The target was GrpE from Candidatus Falkowbacteria, a member of the family of nucleotide exchange factors for the chaperone DnaK. The site was a long, mostly helical surface with a hydrophobic middle and polar and charged groups along its edges.

Target sequence, which may cover only part of the protein: MIKKRDKQVSEVSDPSTLRQRSGQAQLRVTQKEHIDKIEQEAADNLAGWQRAKADYENLKKQTVKEREAFVKYANYNLIMELLPIFDNFKLAFNSVPEAEQNNPWVIGLRHIKKQMEDFLTQNGVSEIKTDGEMFDPELHEAVESVEDAEKNEGVIIKTIKSGYRLNDKVIQAAKVVVVKNSV

Starting minibinder, 69 residues forming two helices joined by a loop: SDSERREIRRELAERLQAFIDLLEPALENAENYRPNNPDNPESRELIKLARELIRILKRIRRRLREALE

A model of the two together, with the target as the first chain:
Amino acid sequence: MIKKRDKQVSEVSDPSTLRQRSGQAQLRVTQKEHIDKIEQEAADNLAGWQRAKADYENLKKQTVKEREAFVKYANYNLIMELLPIFDNFKLAFNSVPEAEQNNPWVIGLRHIKKQMEDFLTQNGVSEIKTDGEMFDPELHEAVESVEDAEKNEGVIIKTIKSGYRLNDKVIQAAKVVVVKNSV
Amino acid sequence: SDSERREIRRELAERLQAFIDLLEPALENAENYRPNNPDNPESRELIKLARELIRILKRIRRRLREALE
């Protein structure tokens, strides 16, 4: 259909003044639509970047928490395997006669005891204080009591078995002898 | 993550190895100086317990290394 010329040559049925106003309004709407689209794309890109940054920071924070939890778990398991044998070692070491304390084999084993104590301390273990302390059921287990009028009721006078904390949590209560005076 | 847990295991195994290497010469020294007197039960018990401590450290290290495979 050849004859289908672009009969909509800029000239609509309306006066050219109205058509010019309509054309200029359409051009300004098109420019505004373009500017709005650019601004929307910039806002979308910024929001995308901000979300990706927040996701990265959240992942980083979660990874640190998981690492810390795993380190604590691994240390706890290691400590709980070592402590029973180390306690027996300490008790047996306390049985060495004073006359033997300067013997070279005892000195060598005392060095091992010290190294084990340092290793446990470096991994967050601390021994619960007992001698001369007041009995505290959160820290101590009273396995025996004695009467001693010269001492305050509830004072610890002897340690039967060491108690320990791991990272400030009691993992083994100290077994102690306390003063209990009859009235 | 698995990757961080593997790195933590590796670091712990390396620390245990260094600690074992510190303790073994001290135990060997104590064993070499131990009295051959059968009436000295303290030396046998202490050396036995020290050896057991080192064995436990080695066992834990082995488990950490096996988990890295």
């Amino acid at each position: 259909m050849i004859k289908k010329r672009d009969k909509q040559v800029s000239e609509v049925s309306d006066p050219s003044t109205l058509r010019q106003r309509s054309g200029q309004a359409q051009l300004r709407v098109t420019q505004k639509e373009h500017i709005d689209k650019i601004e929307q794309e910039a806002a979308d890109n910024l929001a995308g970047w901000q979300r990706a940054k927040a996701d990265y920071e959240n992942l980083k924070k979660q990874t640190v928490k998981e690492r810390e939890a795993f380190v604590k778990y691994a240390n706890y398991n290691l400590i709980m395997e070592l402590l029973p044998i180390f306690d027996n070692f300490k008790l047996a070491f306390n049985s060495v006669p004073e006359a033997e304390q300067n013997n070279p084999w005892v000195i060598g084993l005392r060095h091992i005891k010290k190294q084990m104590e340092d290793f446990l301390t470096q991994n967050g273990v601390s021994e619960i204080k007992t001698d001369g302390e007041m009995f505290d059921p959160e820290l101590h287990e009273a396995v025996e009591s004695v009467e001693d009028a010269e001492k305050n009721e509830g004072v610890i006078i002897k340690t039967i078995k060491s108690g320990y904390r791991l990272n400030d949590k009691v993992i083994q209560a100290a077994k102690v002898v306390v003063v209990k005076n009859s009235v | 993550s698995d990757s961080e847990r593997r790195e933590i295991r590796r670091e712990l195994a390396e620390r245990l190895q260094a600690f074992i290497d510190l303790l073994e010469p001290a135990l060997e020294n104590a064993e070499n100086y131990r009295p051959n007197n059968p009436d000295n039960p303290e030396s046998r018990e202490l050396i036995k317990l020290a050896r057991e401590l080192i064995r436990i450290l080695k066992r834990i290290r082995r488990r950490l290394r096996e988990a890295l495979e």

All structures and outcomes here were computed, so each verdict reflects a prediction and none comes from a binding experiment.

Predicted affinity following E42R turned out about unchanged from the start. Early in helix 2, the binder's E42 rested against V96 and P97 in a target loop. Arginine kept both contacts and added a salt bridge to the target's E100. A charge pair near solvent often barely repays the cost of shedding water, which may be why it brought no clear gain. The starting sequence remained the working design.

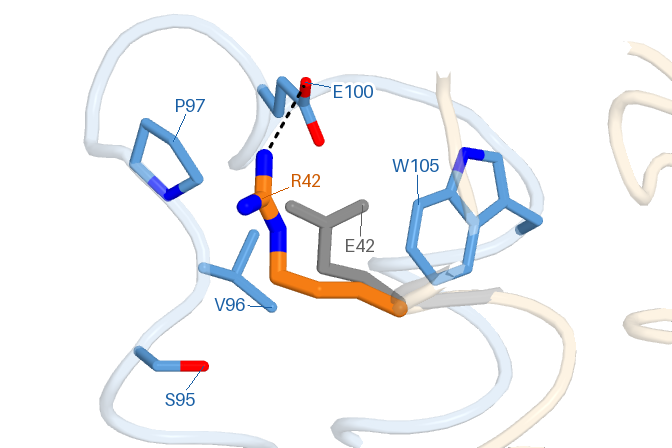
E42R beside target residues V96, P97 and E100, with the old side chain in gray, the new one in orange and the target's residues in blue. The close-ups each come from a single predicted structure, whose polar contacts are dashed; the description keeps to bonds found in a majority of the models.

Next came L16T in helix 1, and the result was modelled as a far looser binder than the working design. Leucine had lain against the target's L78 and F119, whereas threonine made no consistent contact. The binder's L12 also lost L78 and its L23 lost Q115, although its L27 picked up I112. Threonine was probably too short and polar for this hydrophobic patch.

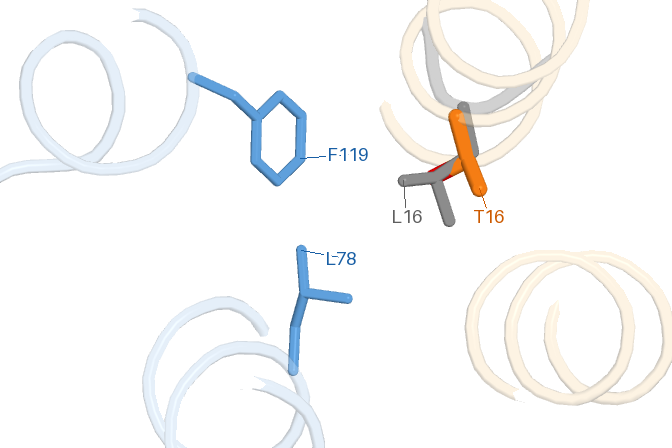
L16T with target residues L78 and F119.

The computed affinity conferred by R15A trailed that of the working design by a wide margin. This helix 1 arginine only grazed the target's N123, and alanine had no stable partner. Binder residues I8, L12 and E42 also came away from target residues V71, L78 and V96, respectively. So faint a direct contact hardly explains the size of the loss, though arginine may have helped seat the helix.

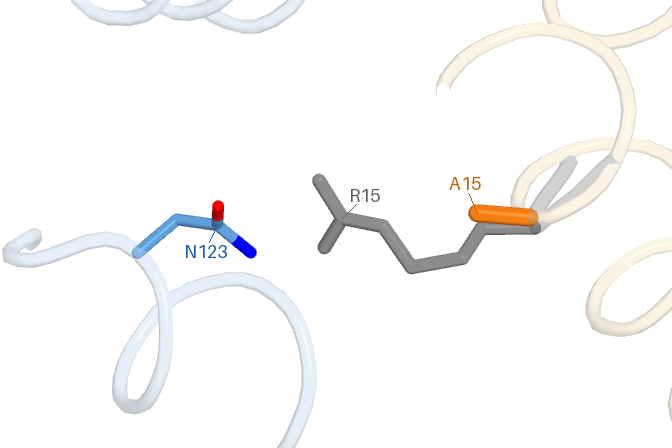
R15A with target residue N123.

With R15Q at the same position, binding was expected to decrease relative to the working design. Glutamine did not engage N123 steadily either, and the binder's L12, L22 and E42 lost their respective contacts with L78, Q115 and V96. The penalty was smaller than for alanine, suggesting that a longer polar side chain replaced part of what arginine offered, while its full reach or charge still mattered.

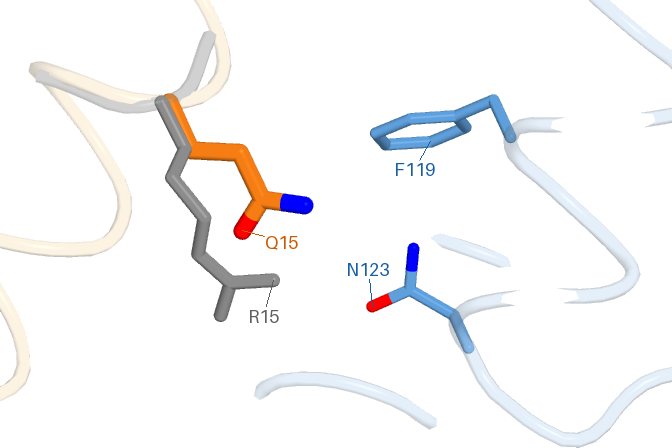
R15Q with target residues F119 and N123.

Predicted affinity after P35M, in the binder's connecting loop, came out lower. Proline had leaned on the target's W105, and methionine found no lasting contact. The binder's A30 gained W105 and its Y33 formed a hydrogen bond to N103, but earlier parts of helix 1 lost contacts with target residues L78 and Q115. Proline restricts the backbone, so it may have held the loop in a useful shape as well as touching the tryptophan.

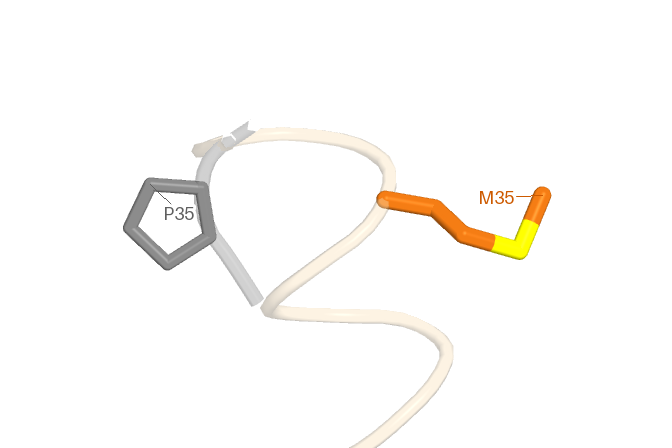
P35M, with the old binder superimposed on the new pose and no target residue near enough to be drawn.

The next design carried I56V in helix 2, and it was predicted to bind more tightly than the working design. Isoleucine had touched the target's E81 and I85. Valine kept both and added L82, while the binder's distant E42 lost V96. Valine has the same branching near the backbone with one carbon fewer, so it plausibly let the helix settle more snugly against the target. I56V was carried forward.

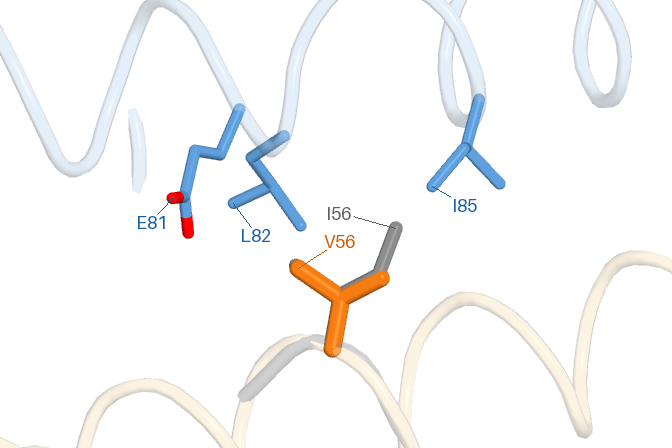
I56V with target residues E81, L82 and I85.

The modelled affinity conferred by R5I roughly equalled that of the new working design. Near the start of helix 1, arginine and isoleucine both lay against the target's F70. The carbon stretch of an arginine can cover an aromatic ring much as an aliphatic side chain does, which could explain the tie. R5 stayed.

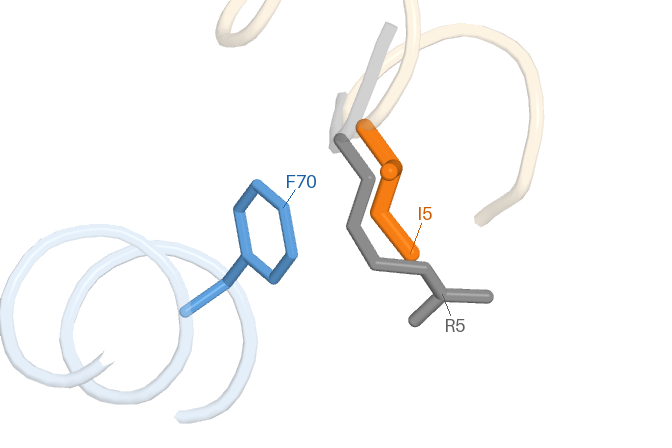
R5I with target residue F70.

Once E52P was introduced, binding was expected to fall sharply. The binder's E52 had touched the target's I85, a contact proline did not keep, and the whole pose moved. Binder residues L46 and L49 found new partners among the target's S95, V96 and E100. Meanwhile, the binder's R15 lost a hydrogen bond it made to N123 in the working design, its F19 lost F119 and its L23 lost Q115. Proline cannot donate a backbone hydrogen bond and probably distorted the middle of helix 2.

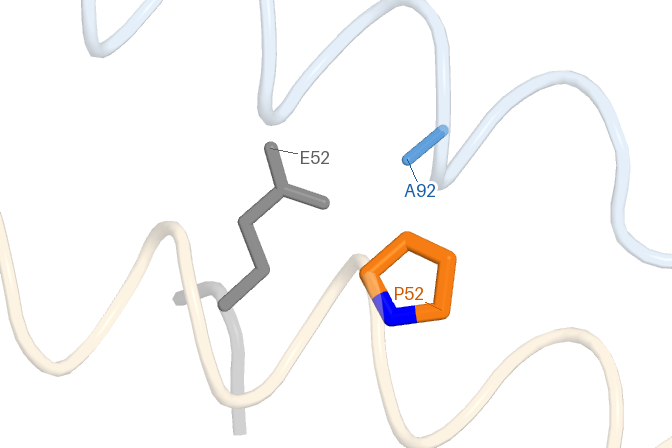
E52P near target residue A92, with the old binder superimposed on the new pose.

Predicted affinity following L23W turned out far lower. In the working design, this helix 1 leucine sat against the target's I112 and Q115. With tryptophan, the binder could not be placed reliably, so there were no trustworthy new contacts to interpret. The likeliest reading is that the indole ring was too large for the space between the helices.

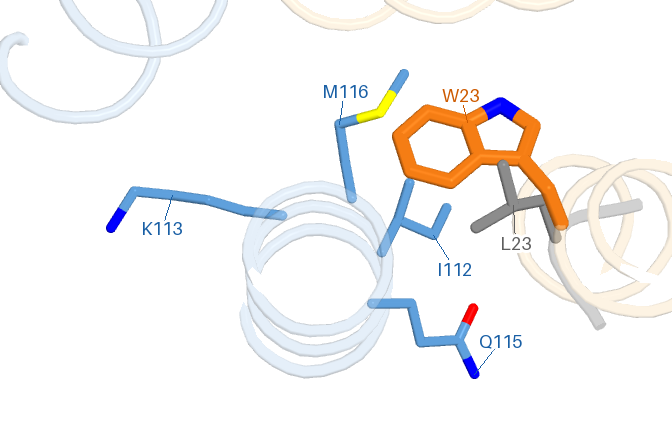
L23W with target residues I112, K113, Q115 and M116.

I60M, late in helix 2, was evaluated next and gave a much looser predicted binder than the working design. Methionine touched the same target residues as isoleucine, L78 and E81. Elsewhere, the binder's E42 regained V96, while its L23, E52 and L53 lost Q115, I85 and F86, respectively. The local contacts do not explain the drop. Possibly the longer, more flexible side chain changed how the helices sat farther along the site.

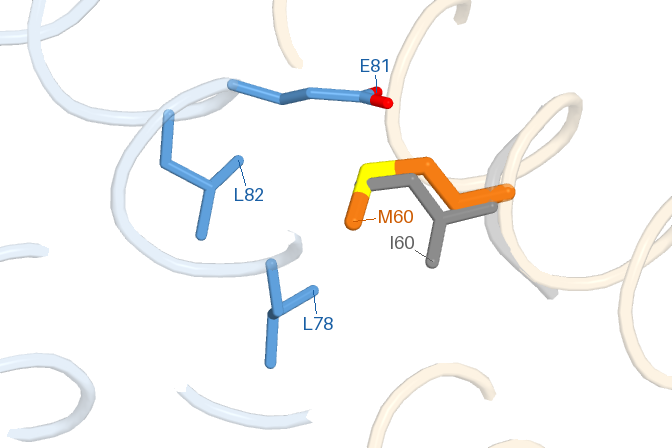
I60M with target residues L78, E81 and L82.

The computed affinity with L46W fell far short of the working design's. Leucine at this helix 2 position nestled among the target's F89, A92, F93, W105 and L109. The tryptophan variant yielded no dependable binding arrangement. A leucine so well surrounded probably already filled its pocket, leaving little room for a double ring, however hydrophobic.

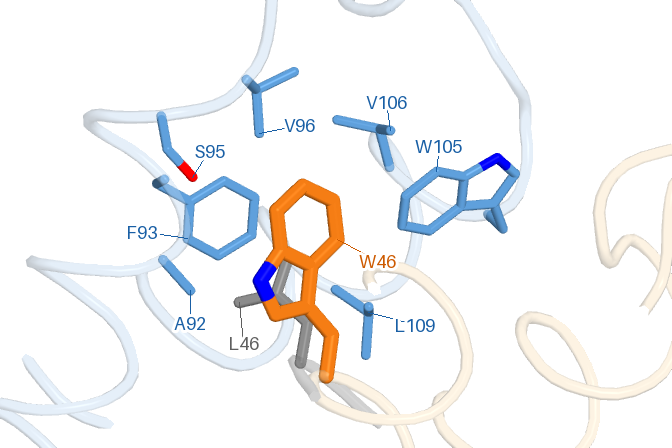
L46W with target residues including A92, F93, W105 and L109.

For the L49K variant, binding was expected to decrease. One turn farther along helix 2, leucine had contacted the target's N88 and F89, whereas lysine contacted F89 and A92. The binder's A50 gained F89, but its I47 lost L109, its E52 lost I85 and its L53 lost F89. Lysine's carbon chain could still lie along the ring, but bringing a charge to this largely nonpolar patch may have unsettled the neighbouring packing.

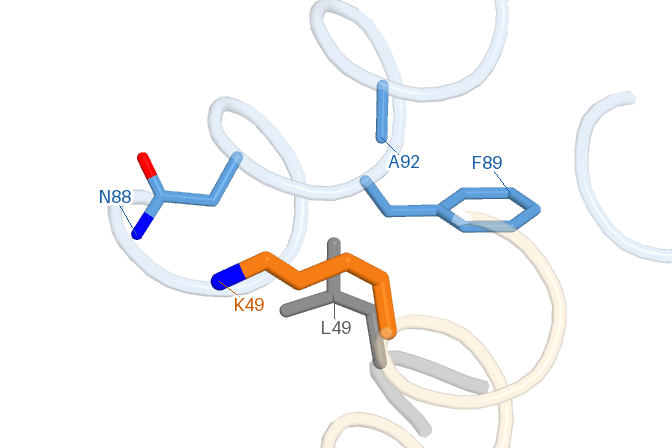
L49K with target residues N88, F89 and A92.

Modelled affinity after A50R came out essentially unchanged. This helix 2 alanine had only brushed the target's F89, L109 and I112. Arginine reached W105 instead, and the binder shifted. Its Y33, L46 and L49 gained contacts with N103, E100 and S95, respectively, while helix 1 gave up the hydrogen bond to N123 and contacts with F119 and Q115. Gains around the target's loop apparently offset the losses, and A50 was retained.

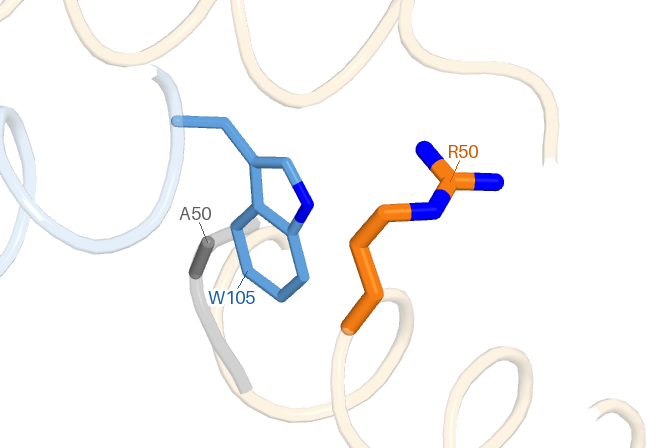
A50R near target residue W105, with the old binder superimposed on the new pose.

Then came L53Y, in the middle of helix 2, which was predicted to bind more tightly than the working design. Leucine had contacted the target's I85, F86, F89 and M116. Tyrosine kept I85 and M116 and exchanged the two phenylalanines for L82. The binder's N40 gained W105 and its E42 regained V96, while its F19 lost M116 and its L46 lost W105. These trades do not make the benefit obvious, but the broad ring may have filled this hydrophobic stretch better. L53Y joined I56V in the working design.

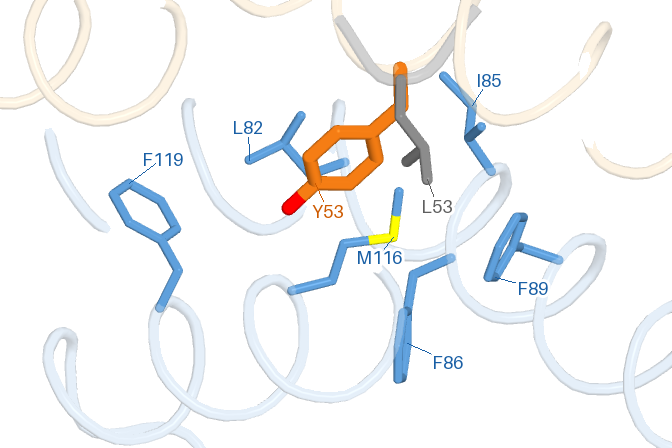
L53Y with target residues including L82, I85, F86, F89 and M116.

The predicted affinity conferred by R63K about matched that of this double mutant. Toward the end of helix 2, arginine had formed a salt bridge with the target's E81. Lysine made no persistent contact, and the binder's V56 also lost E81. The bridge may have been dispensable because the binder's R59 paired with the same glutamate. The mutation was not kept.

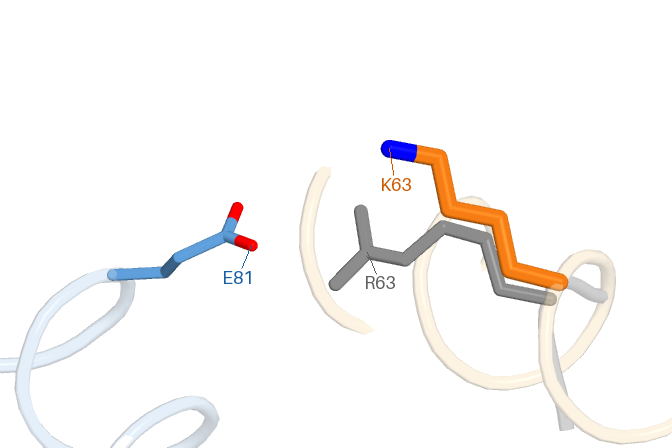
R63K with target residue E81.

With A30V, late in helix 1, binding was expected to stay about level with the working design. Alanine sat against the target's G108 and L109. Valine kept both and reached W105, but the binder's Y33 lost its contacts with P104 and W105. The extra bulk seems to have won one contact at a neighbour's expense, and A30 stayed.

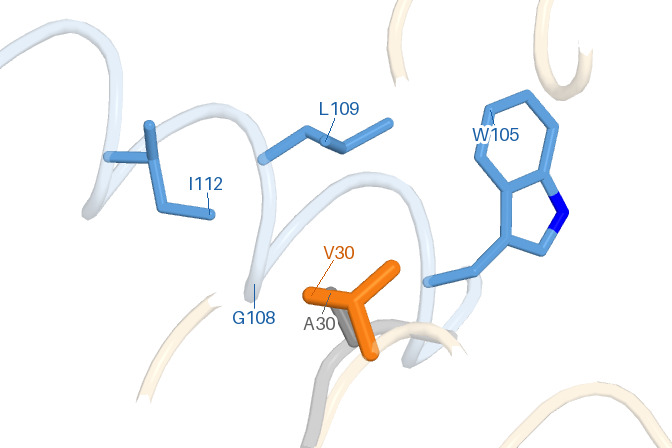
A30V with target residues W105, G108, L109 and I112.

The best design overall combined I56V and L53Y. It had a confidently modelled interface and was predicted to bind far better than the start.

Final sequence: SDSERREIRRELAERLQAFIDLLEPALENAENYRPNNPDNPESRELIKLAREYIRVLKRIRRRLREALE

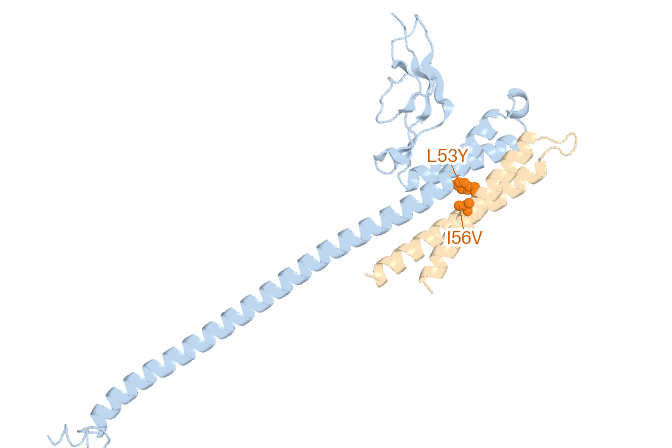
The final complex, with the target in pale blue, the binder in pale orange and the side chains changed by L53Y and I56V as orange spheres.

For this target, the predictions favored two intact helices presenting hydrophobic side chains of closely matched size. On binder helix 1, that meant L16 against the target's L78 and F119, and leucine over tryptophan at 23. On helix 2, it meant L46 in the pocket around the target's F89, F93 and L109, a nonpolar L49 against F89, and the branched I60 against L78. The gains came opposite the target's L82 and I85, with a larger, aromatic tyrosine at binder position 53 and a smaller valine at 56.

Around that core, the predictions favored keeping the binder's R15, which hydrogen-bonded to the target's N123 in the final model, and its P35 beside the target's W105. Binder positions 5, 30, 42, 50 and 63 each tolerated the one substitution tried, and neither adding nor removing a peripheral salt bridge made a clear difference. The changes to avoid, going by these models, were tryptophan at 23 or 46, a short polar residue at 16, lysine at 49, methionine at 60, shorter neutral residues at 15, loss of the loop proline at 35, and a proline in the middle of helix 2.